Editing a nanobody against a HARE-type helix-turn-helix protein

The surface this nanobody covers is a patch of helices, strands and loops, where nonpolar side chains lie among charged ones. It belongs to our target, an HTH HARE-type domain-containing protein from Lentisphaerota, and the sequence may represent just one domain.

Target: MKESEIRKIIFQTMETHLELQLRAIRQMIGTEELPPPVRIKRGLRKDSLVDLSVKILEDAGEPLHLNQISKTLMEKYGRVADRDSLASSLGKKAKDGELLVMKGGGVFDLKRKAVRK

Starting nanobody: QVQLVESGGGSVQAGGSLRLSCAASGSLSSFDILAWFRQAPGKGREGVAVIYGDTSYTDAVKGRFTISQDNAKNTLYLQMNSLKPEDTAMYYCAATRLKRGGDTDVWGGEADYWGQGTQVTVSS

In silico complex, binder last:
């Protein structure tokens, strides 16, 4: 590790500690607002993961594996969900039998468009 | 509690480049989602780049910005090229642990832990 890199790490650590102290002091004397809490923005209608997954399947026009649905959720819609939770949500909706069908092996399809002969 | 501290902001002429850094007091590899957000004056905070295994970007920055992570240095980066005046904003580093049963709307501004921000100003 180069000396310049070690020096930078040391100064960044010191800066972090000083920023924390300054923030605490300002909070105590009431002159600075804290950074916003964990969740700030919720001004728009938020589509459910199921609704977005149906759109992904419609756009694909073919059955997709859960992994592909999850990847497209992130890439196209900026939505990140735990894989098991997505599987459970889609599985529950497929069990209802109205929009989705489970093909096995983690593969989902649209009920009305995938099953006609 | 995790502390995130951004650096590397500043003023630059349009067409220029900046690289933002985000240092963390805890291991960045312990988070599922790492992201950069920005907030322009009078606007809401919005996500611009995310790492969750793969990387993803909003259309406004795609091709110009690159998010990256260096686990050896425990640092998250945002390389910003071809900067435009509309990129002027306070930039925030953010990290999220994805809970079972949860989902995160990164473009919608959701994250668990936030830095204090670093100002980027792009003049024409």

Every structure and binding effect here comes from computation, and none from measurement. Residues are numbered sequentially along each chain, without an antibody numbering scheme. All edits are in the binder, and each variant is built on and compared with the reference, the best design so far.

What happens if we make G102Y/D103T in CDR3, the third binding loop?

Prediction: The variant binds worse. Binder G102 only grazes the target, but D103 forms salt bridges with target K46 and R79 and rests against L49 and A81. The variant has no reliable pose, plausibly because neutral threonine cannot replace those charge pairs, though the edits are not separated.

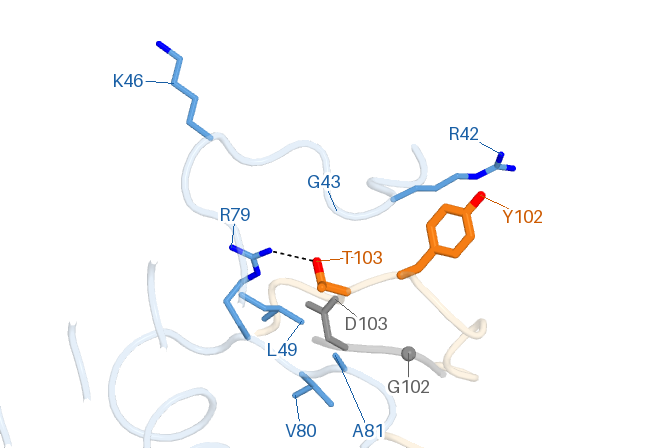
G102Y/D103T near target K46, L49, R79 and A81, with old side chains gray, new ones orange and target residues blue. Here and below, any dashes link polar atoms that lie close in one sampled model; a bond that most other predictions lack is treated as absent in the text.

How does K99R/G102Y, also in CDR3, compare?

Prediction: It is predicted to boost binding and becomes the reference. The pose shifts, yet binder residue 99 still just brushes target D82, and residue 102 brushes V80 and A81. Such faint contacts do not explain the gain. Since this variant accepts Y102, suspicion for the earlier loss falls on D103T.

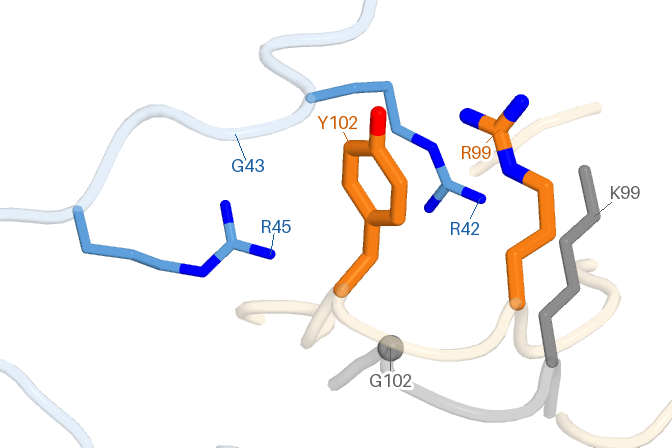
K99R/G102Y with target R42, G43 and R45.

What about Y102A/T104E in the same loop?

Prediction: This pair is inferior by the score. Binder A102 has no stable contact. T104 had a backbone-to-backbone hydrogen bond with target V80; in a different pose, E104 instead makes a salt bridge with target R42 and a backbone hydrogen bond to S85. The new bonds may not repay the lost pairing.

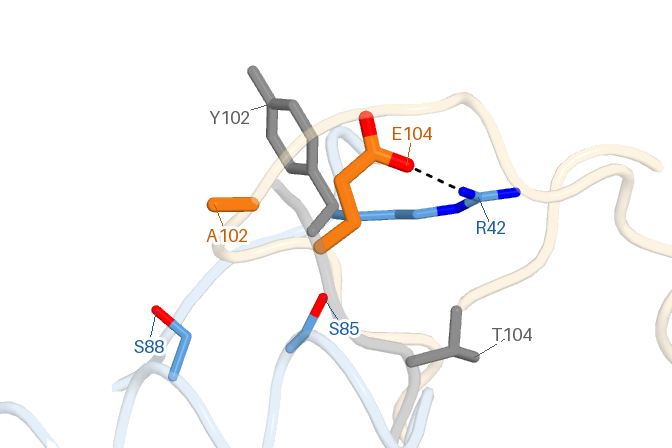
Y102A/T104E with target R42, S85 and S88, the old binder overlaid on the new pose.

Suppose we edit all three loops with I33T/S56T/R100L?

Prediction: Binding is predicted to diminish sharply, and no convincing pose remains. In the reference, binder I33 (CDR1) lies against target V80, S56 (CDR2) against M74, and R100 (CDR3) skims D82 and S85. A polar threonine may be a poor neighbor for valine, but any of the three could be responsible.

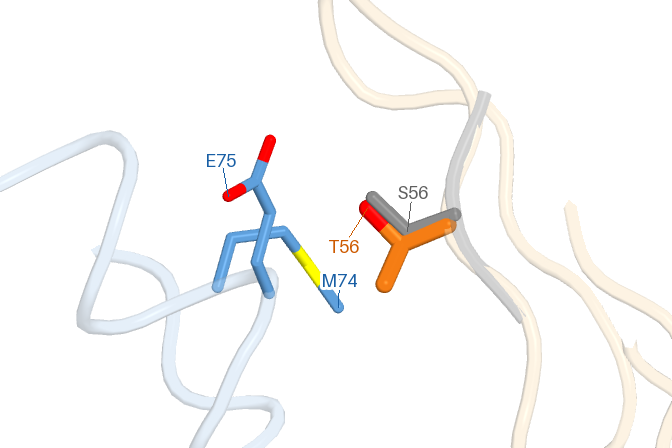
S56T with target M74 and E75, the variant overlaid on the earlier pose.

What does I33V/R97K/Y102G do to CDR1 and CDR3?

Prediction: The combination is predicted to be damaging. Binder V33 keeps the contact with target V80, residue 97 has no lasting contact either way, and G102 grazes target A81 and D82. The pose shifts, bringing binder Y52 against target A81. Nothing here clearly explains the decline.

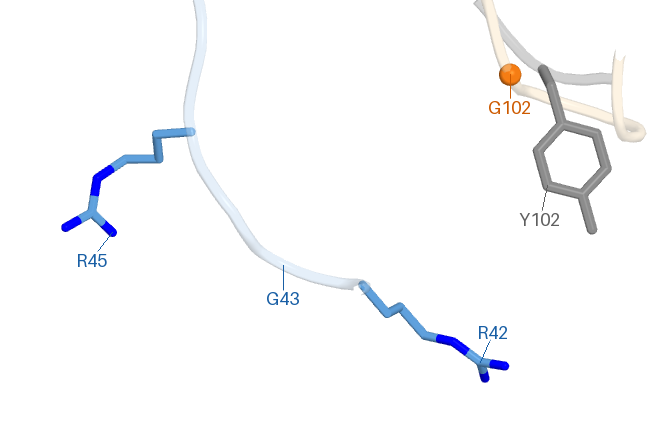
Y102G with target R42, G43 and R45.

How does V50Y/S56G/L98D, spanning CDR2 and CDR3, fare?

Prediction: It is predicted to bind far worse and has no dependable pose. Binder V50 and S56 had touched target M74, while L98 covered V80 and A81. Tyrosine might crowd the methionine, and aspartate would put charge against nonpolar residues, but we cannot apportion blame.

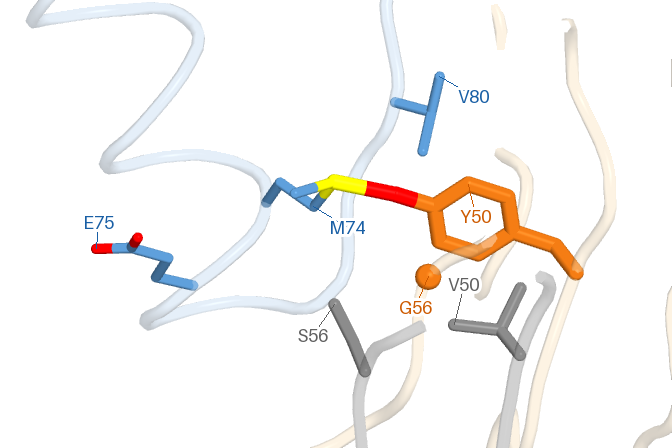
V50Y/S56G with target M74, E75 and V80.

What follows from V106F alone, in CDR3?

Prediction: This edit is severely damaging by the score. Binder V106 sits against target M74 and pairs its backbone with G78, whereas the variant finds no reliable pose. Both side chains are hydrophobic, so shape is the likely problem: a ring may not fit where the backbones come so close.

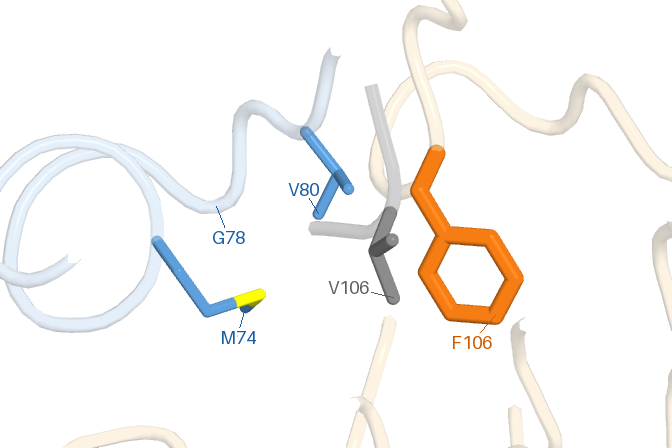
V106F with target M74, G78 and V80, the variant overlaid on the earlier pose.

And S56R, in CDR2?

Prediction: The variant is predicted to bind worse. Arginine retains serine's contact with target M74 and adds a salt bridge with E75, while binder V106 settles against target G78 in a shifted pose. An exposed salt bridge may earn too little to offset accommodating a long, flexible side chain.

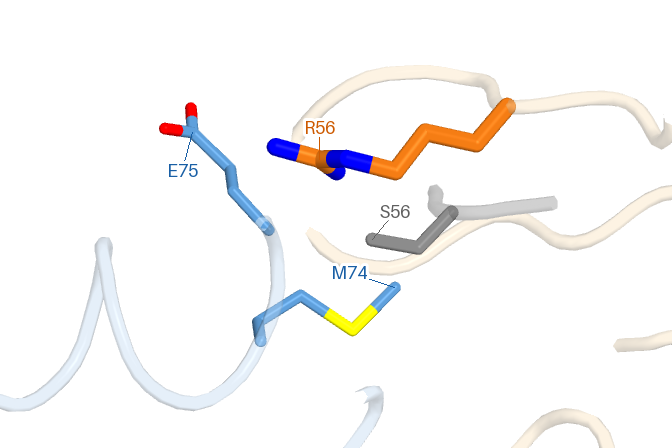
S56R with target M74 and E75.

Where does G101D, in CDR3, take us?

Prediction: It diminishes computed binding. Binder G101 makes a backbone hydrogen bond to target S85, but D101 holds no consistent contact. The pose shifts, and binder W107 gains a hydrogen bond to the backbone of target M74. The loop may depend on glycine's freedom to bend.

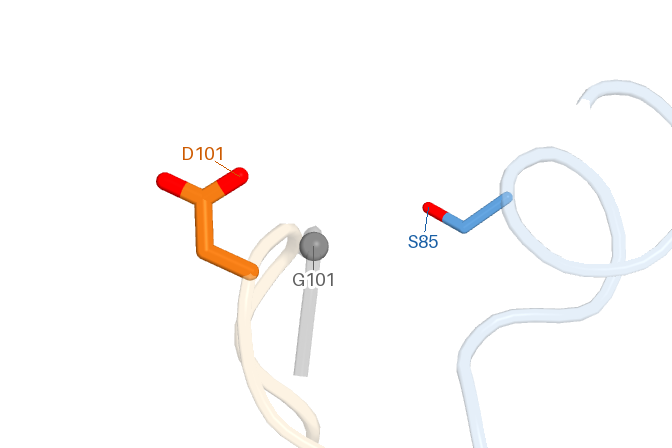
G101D with target S85.

What if we make E110V/D112W, late in CDR3?

Prediction: The result is inferior by the score. Neither acidic residue has a stable target contact in the reference. In a different pose, binder V110 skims target D82 and S85, and W112 lies against V80. These hydrophobic replacements may draw the binder into a less favorable arrangement.

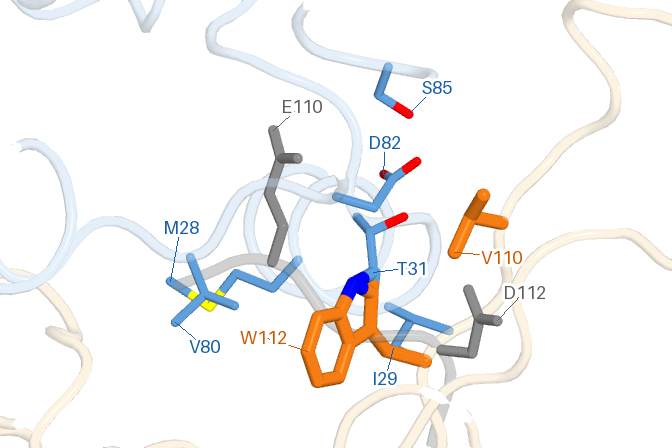
E110V/D112W with target V80, D82 and S85, the old binder overlaid on the new pose.

How does CDR3 respond to Y102R?

Prediction: The edit is predicted to be tolerated, scoring about the same, and the reference stays. Despite a shifted pose, arginine brushes target V80 and A81 just as tyrosine does. Position 102 apparently does not require an aromatic ring.

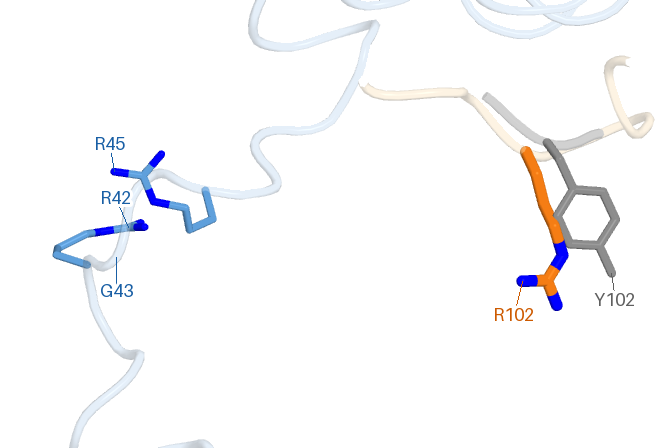
Y102R with target R42, G43 and R45.

And how does it respond to R99L?

Prediction: This variant is predicted to bind worse. Binder R99 grazes target D82, whereas L99 grazes R39 in a shifted pose, and binder D112 gains a salt bridge with that arginine. A positive charge near the target's aspartate may help, although the contact is weak evidence.

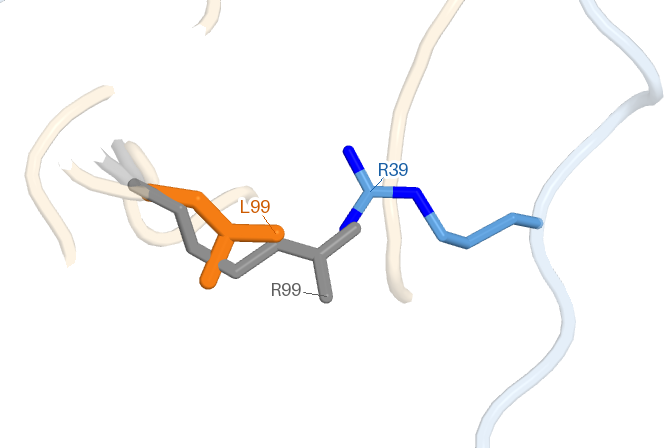
R99L with target R39, the old binder overlaid on the new pose.

What comes of I33T/L98I/D103E, across CDR1 and CDR3?

Prediction: Binding is predicted to diminish greatly, with no trustworthy pose. The reference has binder I33 and L98 against target V80, and D103 paired with target R79. Although L98I and D103E preserve chemistry, they change branching and reach. I33T appears in both this and an earlier large loss, making it suspect, but it is never isolated.

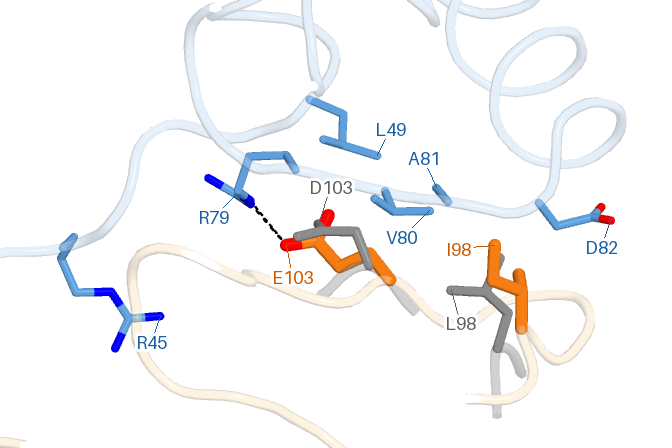
L98I/D103E with target L49, R79, V80 and A81.

What about G101D/D112S, both in CDR3?

Prediction: Together they are predicted to be damaging. This time binder D101 keeps the backbone hydrogen bond to target S85 and adds another, while residue 112 stays out of steady contact. As the pose shifts, however, binder L98 and D103 lose their packing against target A81. Again, glycine may shape the loop better.

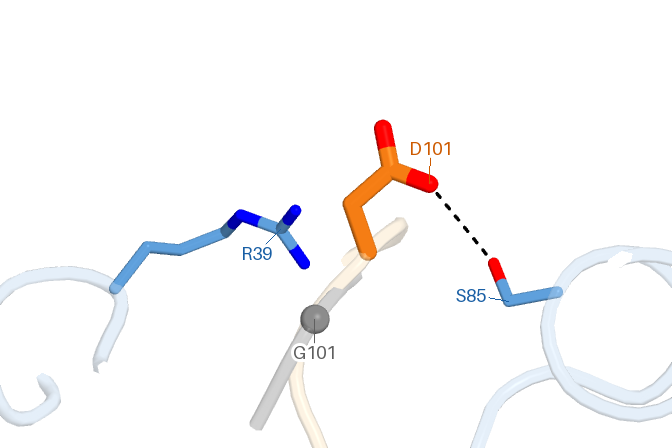
G101D with target R39 and S85, the old binder overlaid on the new pose.

What does S56A do in CDR2?

Prediction: It is superior by the score and becomes the reference. Alanine touches target E75 as well as M74, and in the shifted pose binder Y52 replaces W107 against that methionine. Removing serine's hydroxyl leaves a small nonpolar side chain, which probably suits this spot better.

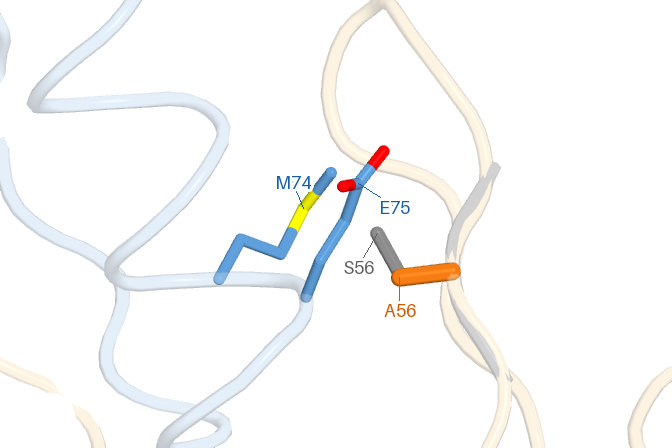
S56A with target M74 and E75, the old binder overlaid on the new pose.

How does I33V/D54S/T104Y, with one edit per loop, compare?

Prediction: It is predicted to be advantageous, and all three edits carry forward. Binder V33 still meets target V80, and Y104 preserves the backbone pairing with it. S54, like the aspartate before it, grazes target K71 and M74, and now E75 too. The pose shifts, adding binder V106 against target V80. Closer packing around that valine may help, but no single edit can be credited.

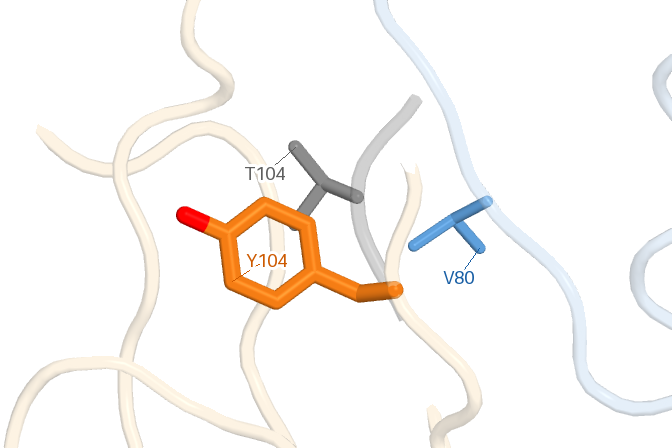
T104Y with target V80.

What happens with T55Y/G109I, in CDR2 and CDR3?

Prediction: The variant is far inferior by the score. Binder residue 55 still skims target M74 and E75. I109, unlike glycine, packs against and pairs backbones with target V38, and binder Y104 and V106 gain packing on target V80 and G78, respectively. But the shifted pose separates binder V33 from target V80, V50 from M74, and A56 from E75, losses that likely outweigh the gains.

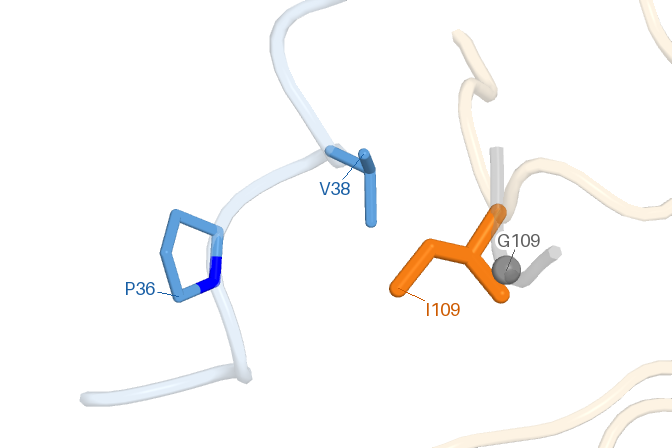
G109I with target P36 and V38, the old binder overlaid on the new pose.

The best design overall carries I33V/D54S/S56A/K99R/G102Y/T104Y. It is predicted to bind far better than the start, with moderate confidence in its modelled interface.

Final nanobody: QVQLVESGGGSVQAGGSLRLSCAASGSLSSFDVLAWFRQAPGKGREGVAVIYGSTAYTDAVKGRFTISQDNAKNTLYLQMNSLKPEDTAMYYCAATRLRRGYDYDVWGGEADYWGQGTQVTVSS

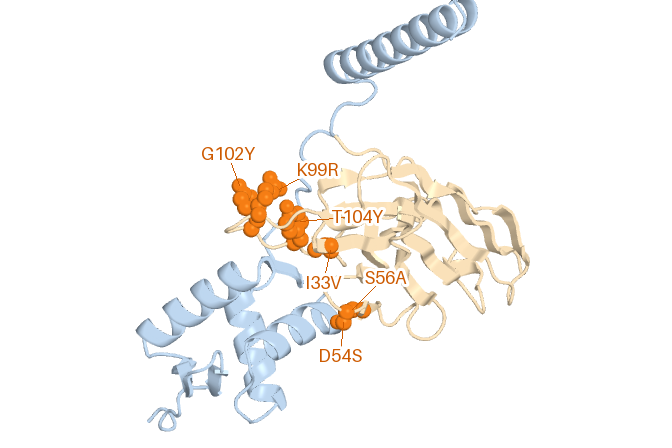
The final complex, with the target pale blue, the binder pale orange and side chains that differ from the start as orange spheres.

So what does this target want? The predictions favor a CDR3 that pairs the backbones of binder 104 and 106 with target V80 and G78. Around target M74 and V80, they favor nonpolar packing from binder V33, V50, Y52, A56, L98 and V106, with small side chains at 56 and 106. Glycine is preferred at binder 101, beside target S85, and arginine over leucine at 99, while 102 accepts tyrosine or arginine.

Charges complete the final model: binder D103 pairs with target R45 and R79, D105 with R42, E110 with R45, and R100 with D84. The predictions argue against phenylalanine at binder 106, arginine at 56 and aspartate at 101. More tentatively, since those edits came in groups, they discourage polar replacements at 33 and 98, changes to D103, and new contacts bought by giving up the packing around target M74 and V80.